# Fitting a helical minibinder to an archaeal exosome protein

How can one helix satisfy a surface that is both greasy and charged? The site on this exosome protein from Thermoprotei mixes nonpolar side chains (Ile82, Met85) and aromatic rings (Tyr55, Tyr97) with acids (Glu92, Asp114) and bases (Arg99, Arg120). A binder has to cover carbon while finding partners for the charges beside it.

Target sequence: MAKIVSIEISAIRHMTEDEKKVEACINALLPPEEREKSKLIKTNTKGHYGNEITYMKLAEVSDPERVGSFILNNLDEYSKNIISMTAEQRIEGKKLYIRLHKHLLLDNKLVISDSDEAVRVAIKFTSEESLKKTLEELRKRR

Starting binder: SRRRRRRRRRRRRIKRRFYRKMKRLIRRFLRVKRRLSRSKDPEERRILRLILALLQDRMFDALMEFKLLMKEAQ

Folding the sequences together gives this model.
């Protein structure tokens, strides 16, 4: 039985950024077969300083279990450790929240980020129990 | 009309949900920010910054969701 029911992936494109590069960052989190099926929604809005930005969000992920497993299995060891250490702050109900370095995704490196240049991932599990079991599995891996 | 009344109730529900969520996120953000201002341990400070960045994203995402839902409920 699948443990992940949905995934939201989003990023902010600043006006000076190449839109295709930001899309590539989002697509780096998807297995190849999922990239053709996902629909990216773009919303123009204003940022904190009134500057124009594009909020880019994956509208549909047809196989959330596959995408979620891809992301979690490809986190680097530092990031797995950080997620484990900060798990309580990243969980709300059945959702796990992760922020990844945007530019490192172009190099296929999934690394936890505290910068403004992040791709954000929200993984919704079937239950709080399945979420906690998944985090325990993540911590046990090297 | 009945449709207008239903639309207003839906919009009010969207607003109420947004305010509750945002209030919870802001309180968590301020609590973590206060811990950061008092921390002198470099490693703790790094961890707290990661949490603050996460909470900022959640507040921004909640705002974007709110804007979308209100547009659809118009």
């Amino acid at each position: 039985m699948a443990k992940i029911v949905s995934i939201e992936i989003s990023a902010i494109r600043h006006m000076t950024e190449d839109e295709k590069k930001v899309e590539a960052c989002i697509n780096a989190l998807l297995p190849p077969e999922e990239r053709e099926k996902s629909k990216l929604i773009k919303t123009n809005t204003k940022g904190h300083y009134g500057n124009e930005i594009t909020y880019m969000k994956l509208a549909e992920v047809s196989d959330p279990e596959r995408v979620g497993s891809f992301i979690l299995n490809n986190l680097d060891e530092y990031s797995k450790n950080i997620i484990s250490m900060t798990a309580e702050q990243r969980i709300e109900g059945k959702k796990l929240y992760i922020r990844l370095h945007k530019h490192l995704l172009l190099d296929n490196k999934l690394v936890i980020s505290d910068s403004d240049e992040a791709v954000r991932v929200a993984i919704k599990f079937t239950s709080e129990e399945s979420l906690k079991k998944t985090l325990e599995e993540l911590r046990k891996r090297r | 009309s009945r449709r207008r009344r239903r639309r207003r109730r839906r919009r009010r529900r969207i607003k109420r949900r947004f305010y509750r969520k945002m209030k919870r996120l802001i309180r968590r953000f301020l609590r973590v920010k206060r811990r950061l201002s008092r921390s002198k341990d470099p490693e703790e400070r790094r961890i707290l910054r990661l949490i603050l960045a996460l909470l900022q994203d959640r507040m921004f995402d909640a705002l974007m969701e709110f804007k979308l839902l209100m547009k659809e409920a118009q």

The 74-residue binder lays its helix 2 across the site, while helix 1 reaches in with arginines. All structures and binding outcomes here are computed from models of the complex, not measured. Each mutant is built from, and compared with, the working design, meaning the best one so far.

## Helix 2 beside the target's strands

The first mutant changes the binder's lysine 67 to asparagine. Lys67 only grazes the target's Thr45. The modeled complex suggests that binding is essentially unchanged. Asn67 makes no lasting contact, so this position probably contributes little, and the lysine stays.

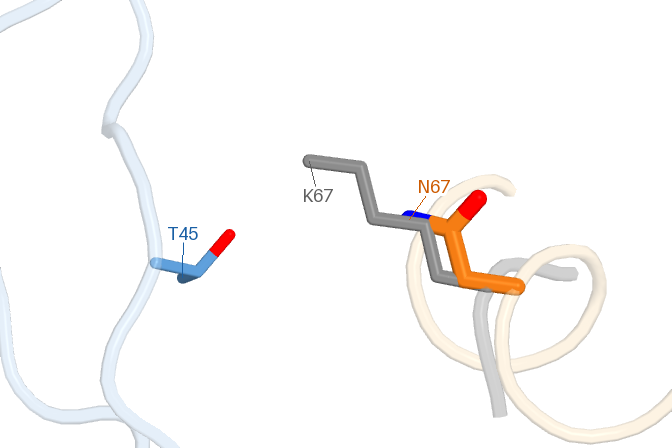
Lysine 67 to asparagine near the target's Thr45, with the old side chain gray, the new one orange and target residues blue. In every panel, a dashed line is a polar contact in that particular model; the text goes by what most predictions agree on, which may be fewer bonds.

Next comes phenylalanine 60 to lysine, replacing a ring that rests against the target's Ile12, Ile53 and Tyr55. The predicted outcome is a loss. Lys60 gives up that packing and sits near the target's Arg120, and the binder's Asp61 loses its hydrogen bond to Tyr55. Uncovering a nonpolar patch while bringing like charges together is the likely cost.

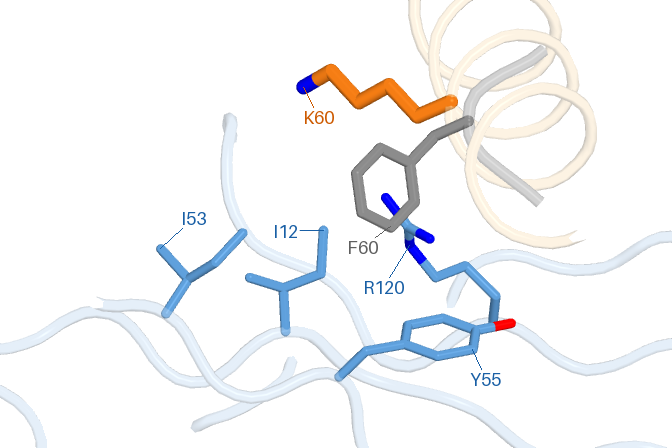
Phenylalanine 60 to lysine, with the target's Ile12, Ile53, Tyr55 and Arg120.

## The middle of helix 2

One mutant combines leucine 50 to phenylalanine, leucine 54 to tyrosine and arginine 58 to alanine. On the target, Leu50 touches Ile82 and Asp114, Leu54 touches Arg90, Tyr97 and Arg99, and Arg58 lies against Tyr97 while forming a salt bridge with Glu92. This variant is predicted to perform worse than the working design. Phe50 extends to the target's Ile112 and Ser113 and Tyr54 trades Arg99 for Gln89, but Ala58 reaches nothing. Glu92 also loses its salt bridge to the binder's Arg24. Leaving that acid unpaired may matter, though no single change can be blamed.

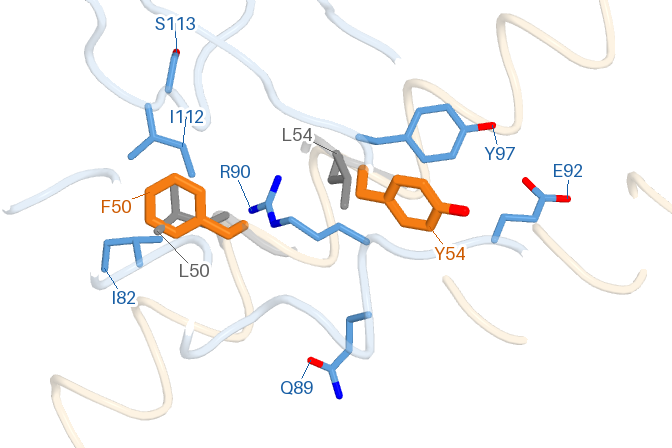
Leucine 50 to phenylalanine and leucine 54 to tyrosine, with target residues including Ile82, Gln89, Arg90, Tyr97 and Ile112.

Arginine 58 to tyrosine puts a neutral ring in place of that salt-bridging side chain. If we introduce it alone, we can expect looser binding. Tyr58 still touches the target's Glu92 and Tyr97 and hydrogen-bonds to the backbone of Gln89 and Arg90. These contacts apparently cannot replace the charge pair, and the binder's Arg28 and Asp61 lose hydrogen bonds as well.

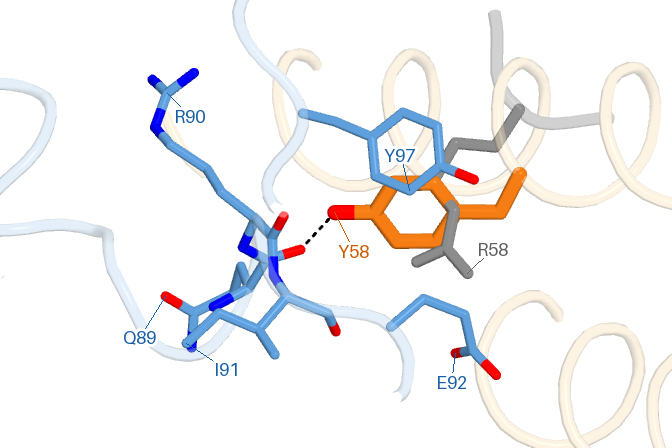
Arginine 58 to tyrosine, with the target's Gln89, Arg90, Ile91, Glu92 and Tyr97.

The binder's Arg49 just brushes the target's Asp114. If the binder takes on arginine 49 to tryptophan, its predicted engagement is preserved. The large ring finds no stable partner, suggesting that bulk has little to offer here. The change is not kept.

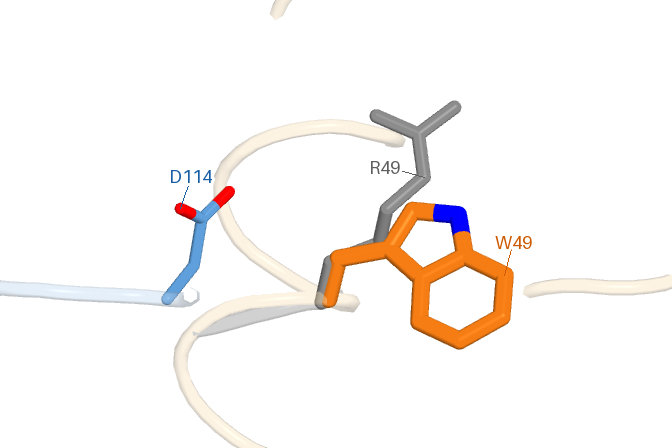
Arginine 49 to tryptophan near the target's Asp114.

Another mutant joins arginine 49 to leucine, leucine 54 to aspartate and arginine 58 to glutamine, altering the contacts with the target's Asp114, Tyr97 and Glu92. The modeling suggests that this loosens binding greatly. The binder cannot be placed reliably, so no new contacts can be read. Burying a carboxylate where leucine sat while removing a salt bridge is a plausible cause, but the changes are not separated.

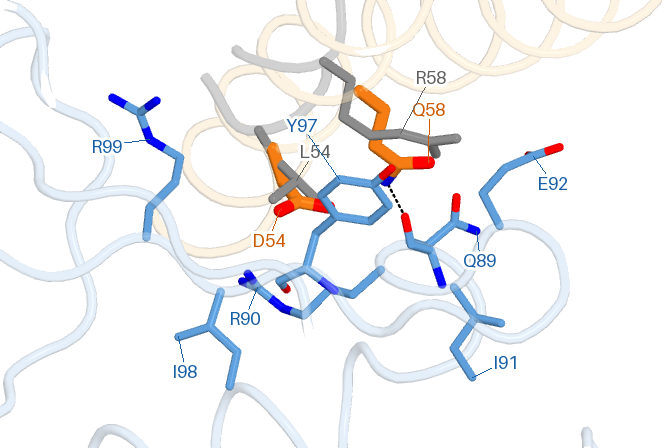
Leucine 54 to aspartate and arginine 58 to glutamine, with target residues including Arg90, Glu92, Tyr97 and Arg99.

Isoleucine 51 to alanine trims a side chain that leans on the target's Thr86 and Gln89. The computed outcome, relative to the working design, is a wash. Ala51 hardly reaches Gln89, but the binder's Ile47 now meets Gln89 and its Leu50 meets Thr86. These neighbors may make up for the missing bulk. Ile51 stays.

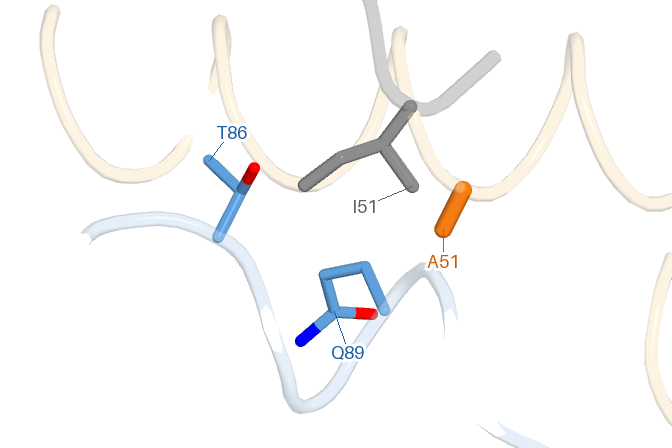
Isoleucine 51 to alanine, with the target's Thr86 and Gln89.

Arginine 58 to glutamine, now on its own, offers an amide to the target's Glu92 and Tyr97. This variant is predicted to bind less well than the working design. Gln58 keeps the Tyr97 contact but loses Glu92, probably because it lacks both arginine's reach and its charge.

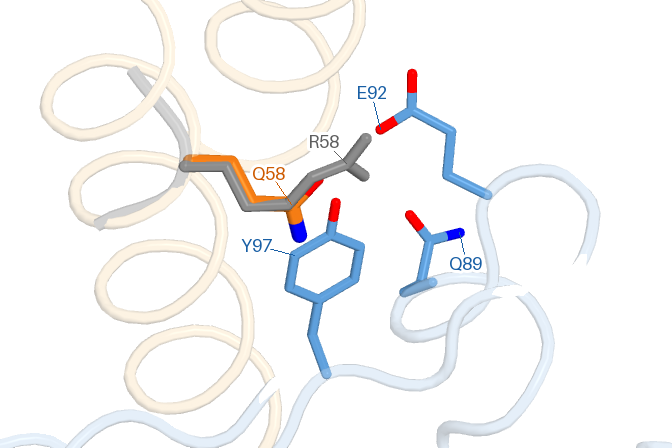
Arginine 58 to glutamine, with the target's Gln89, Glu92 and Tyr97.

Arginine 58 to asparagine brings a shorter amide to the same pair of target residues. With this change, the model shows looser binding. Asn58 touches Tyr97 and hydrogen-bonds to the target's Arg120, but that new bond does not seem to repay the lost salt bridge.

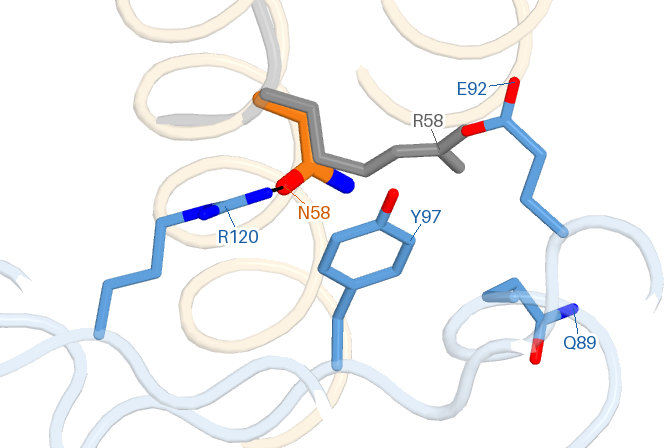
Arginine 58 to asparagine, with the target's Gln89, Glu92, Tyr97 and Arg120.

Leucine 54 to glutamine alters the residue nestled among the target's Arg90, Tyr97 and Arg99. If the binder takes this on, its predicted engagement is impaired. Gln54 keeps those neighbors and adds a hydrogen bond to the backbone of the target's Gln89. Arginine stems and a tyrosine ring present plenty of carbon, so stripping water from an amide here probably costs more than the bond returns.

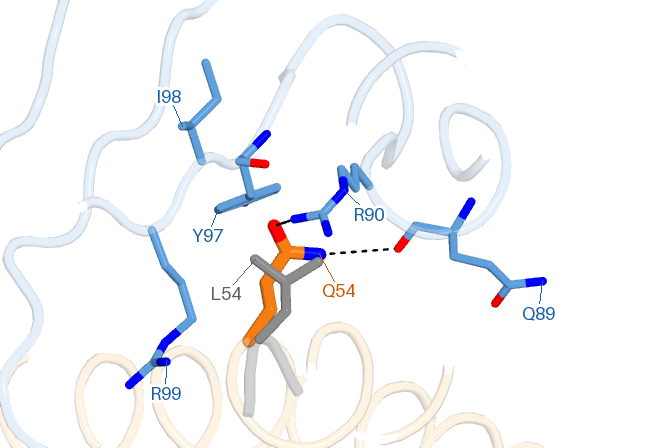
Leucine 54 to glutamine, with the target's Gln89, Arg90, Tyr97, Ile98 and Arg99.

## The polar contacts of both helices

The next mutant carries arginine 28 to tyrosine, arginine 46 to tyrosine and aspartate 61 to leucine. On the target, Arg28 hydrogen-bonds to the Gln89 backbone, Arg46 skims Tyr78, and Asp61 bonds to Tyr55 and pairs with Arg120. The modeled complex suggests weaker binding. Tyr46 gains packing and a hydrogen bond with Tyr78, and Leu61 settles against Tyr55, Tyr97 and Arg120, while Tyr28 loses touch. The lost polar contacts may outweigh the added packing, although their separate effects are unknown.

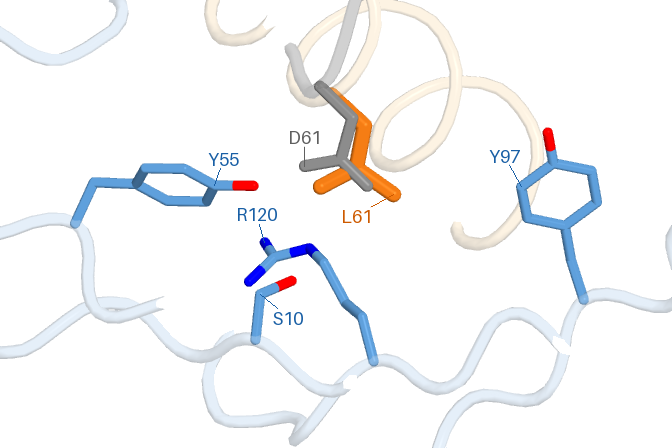
Aspartate 61 to leucine, with the target's Ser10, Tyr55, Tyr97 and Arg120.

Aspartate 57 to histidine replaces an acid that forms salt bridges with the target's Arg99 and Arg120. Against the working design, the predicted result is a loss. His57 hydrogen-bonds to Arg99 and touches the target's Asp116, but the salt bridges are gone, and the binder's Leu54 leaves Tyr97. A mostly neutral ring is probably a poor match for neighboring positive charges.

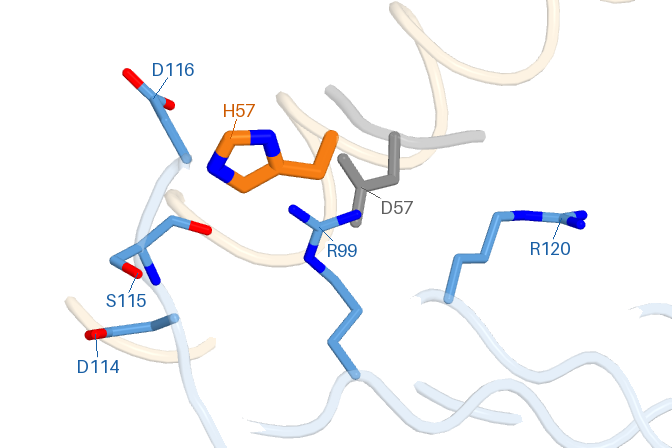
Aspartate 57 to histidine, with target residues including Arg99, Asp116 and Arg120.

On helix 1, arginine 24 to threonine replaces another salt-bridge partner of the target's Glu92. This variant is computed to perform on par with the working design, and is not kept. Thr24 makes no persistent contact. Salt bridges evidently differ in value, and this one may be dispensable because the binder's Arg58 still pairs with Glu92.

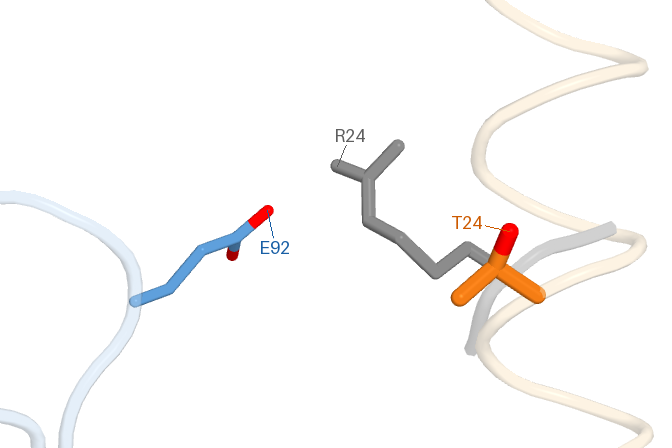
Arginine 24 to threonine near the target's Glu92.

Arginine 28 to isoleucine, arginine 46 to lysine and arginine 58 to lysine come together, at positions facing the target's Gln89, Tyr78 and Glu92 respectively. If we introduce them, we can expect looser binding. Ile28 is out of contact, and Lys46 only grazes the target's Asp114. Lys58 hydrogen-bonds to the backbone of Gln89 and Ile91 and touches Glu92, yet forms no salt bridge. Charge alone may not suffice at position 58, though the accompanying changes leave that uncertain.

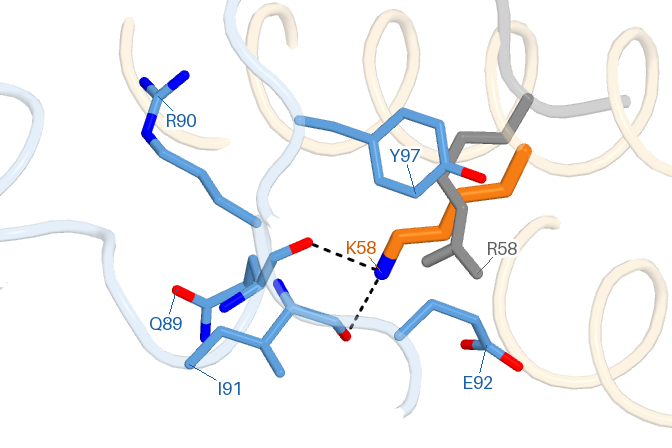
Arginine 58 to lysine, with the target's Gln89, Arg90, Ile91, Glu92 and Tyr97.

## Packing along helix 2 and its surroundings

Isoleucine 47 to leucine reshapes a side chain lying on the target's Met85 and Thr86. If the binder takes this on, its predicted engagement is enhanced, and this mutant becomes the working design. Leu47 touches the same residues, so the contacts do not explain the gain. Leucine may fit more comfortably, and it generally favors a helix more than isoleucine does.

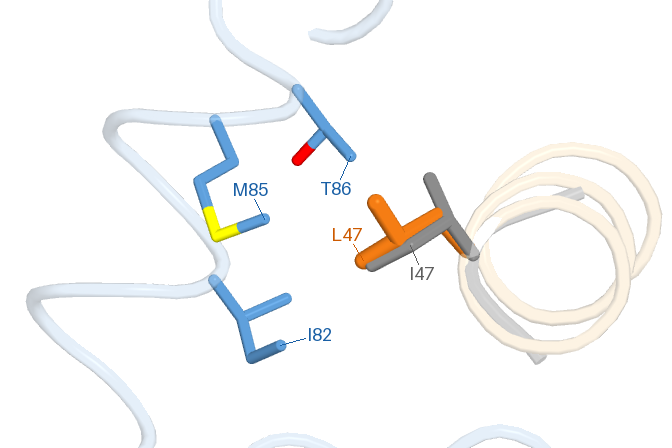
Isoleucine 47 to leucine, with the target's Ile82, Met85 and Thr86.

Phenylalanine 18 to tyrosine adds a hydroxyl to a helix 1 residue with no regular target contact. The model suggests that binding does not change. Tyr18 also stays clear of the target, which likely explains the indifference, and Phe18 is retained.

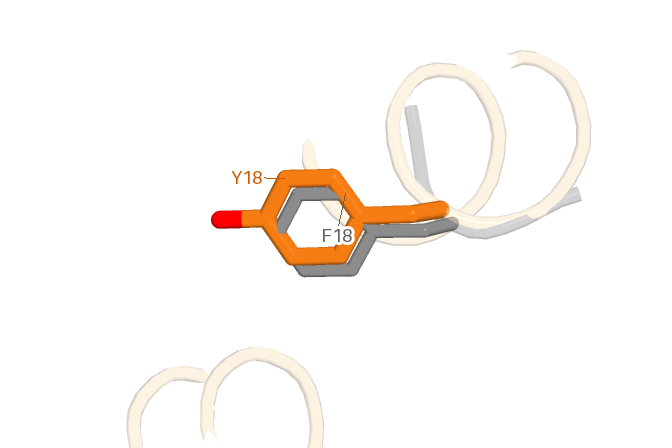
Phenylalanine 18 to tyrosine, with no target residue close enough to draw.

A further mutant combines arginine 49 to lysine, leucine 54 to valine and methionine 64 to glutamate. On the target, Arg49 brushes Asp114, Leu54 meets Arg90, Tyr97 and Arg99, and Met64 covers Thr43, Thr45 and Tyr55. The predicted outcome is a gain, and all three changes are carried forward. Lys49 now rests against Asp114, Val54 trades Arg99 for Gln89, and Glu64 leaves the interface. The binder's Lys21 reaches Glu92, and its Arg58 bonds to the Gln89 backbone. A smaller nonpolar residue at 54 may let the helix settle differently, but the credit belongs to the set.

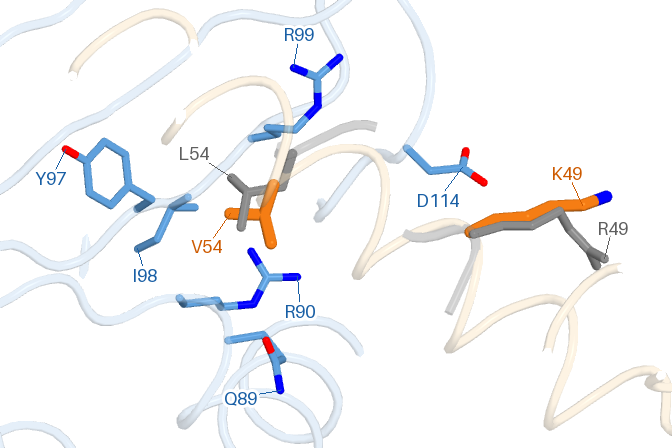
Leucine 54 to valine and arginine 49 to lysine, with target residues including Gln89, Arg90, Tyr97, Arg99 and Asp114.

## The whole interface

The best design carries Leu47, Lys49, Val54 and Glu64. It is predicted to bind far better than the starting design, and its interface is modeled with confidence.

Final binder: SRRRRRRRRRRRRIKRRFYRKMKRLIRRFLRVKRRLSRSKDPEERRLLKLILAVLQDRMFDALEEFKLLMKEAQ

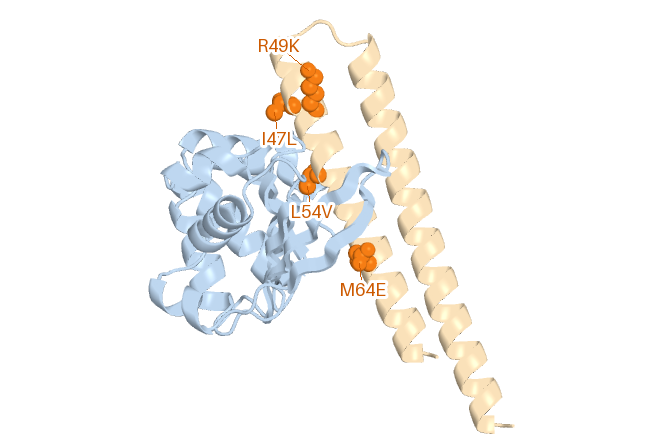
The final complex, with the target pale blue, the binder pale orange and side chains that differ from the start as orange spheres.

The predictions favor a nonpolar stripe along helix 2, with matched charges beside it. The stripe has leucine at 47 against the target's Met85, Leu50 against Ile82, a compact nonpolar residue at 54 against Arg90 and Tyr97, and Phe60 against Tyr55. The charges are Asp57, facing the target's Arg99 and Arg120, and Arg58, pairing with Glu92. Asp61, which ends up bonded to the target's Lys95 and Tyr97, seems worth keeping, though it is never changed alone.

Binder positions 18, 24, 49, 51 and 67 tolerate the single changes tried, and Met64 is not required. The models argue against a polar side chain at 54, a positive charge at 60, and giving up the salt bridges at 57 or 58, even in exchange for new hydrogen bonds.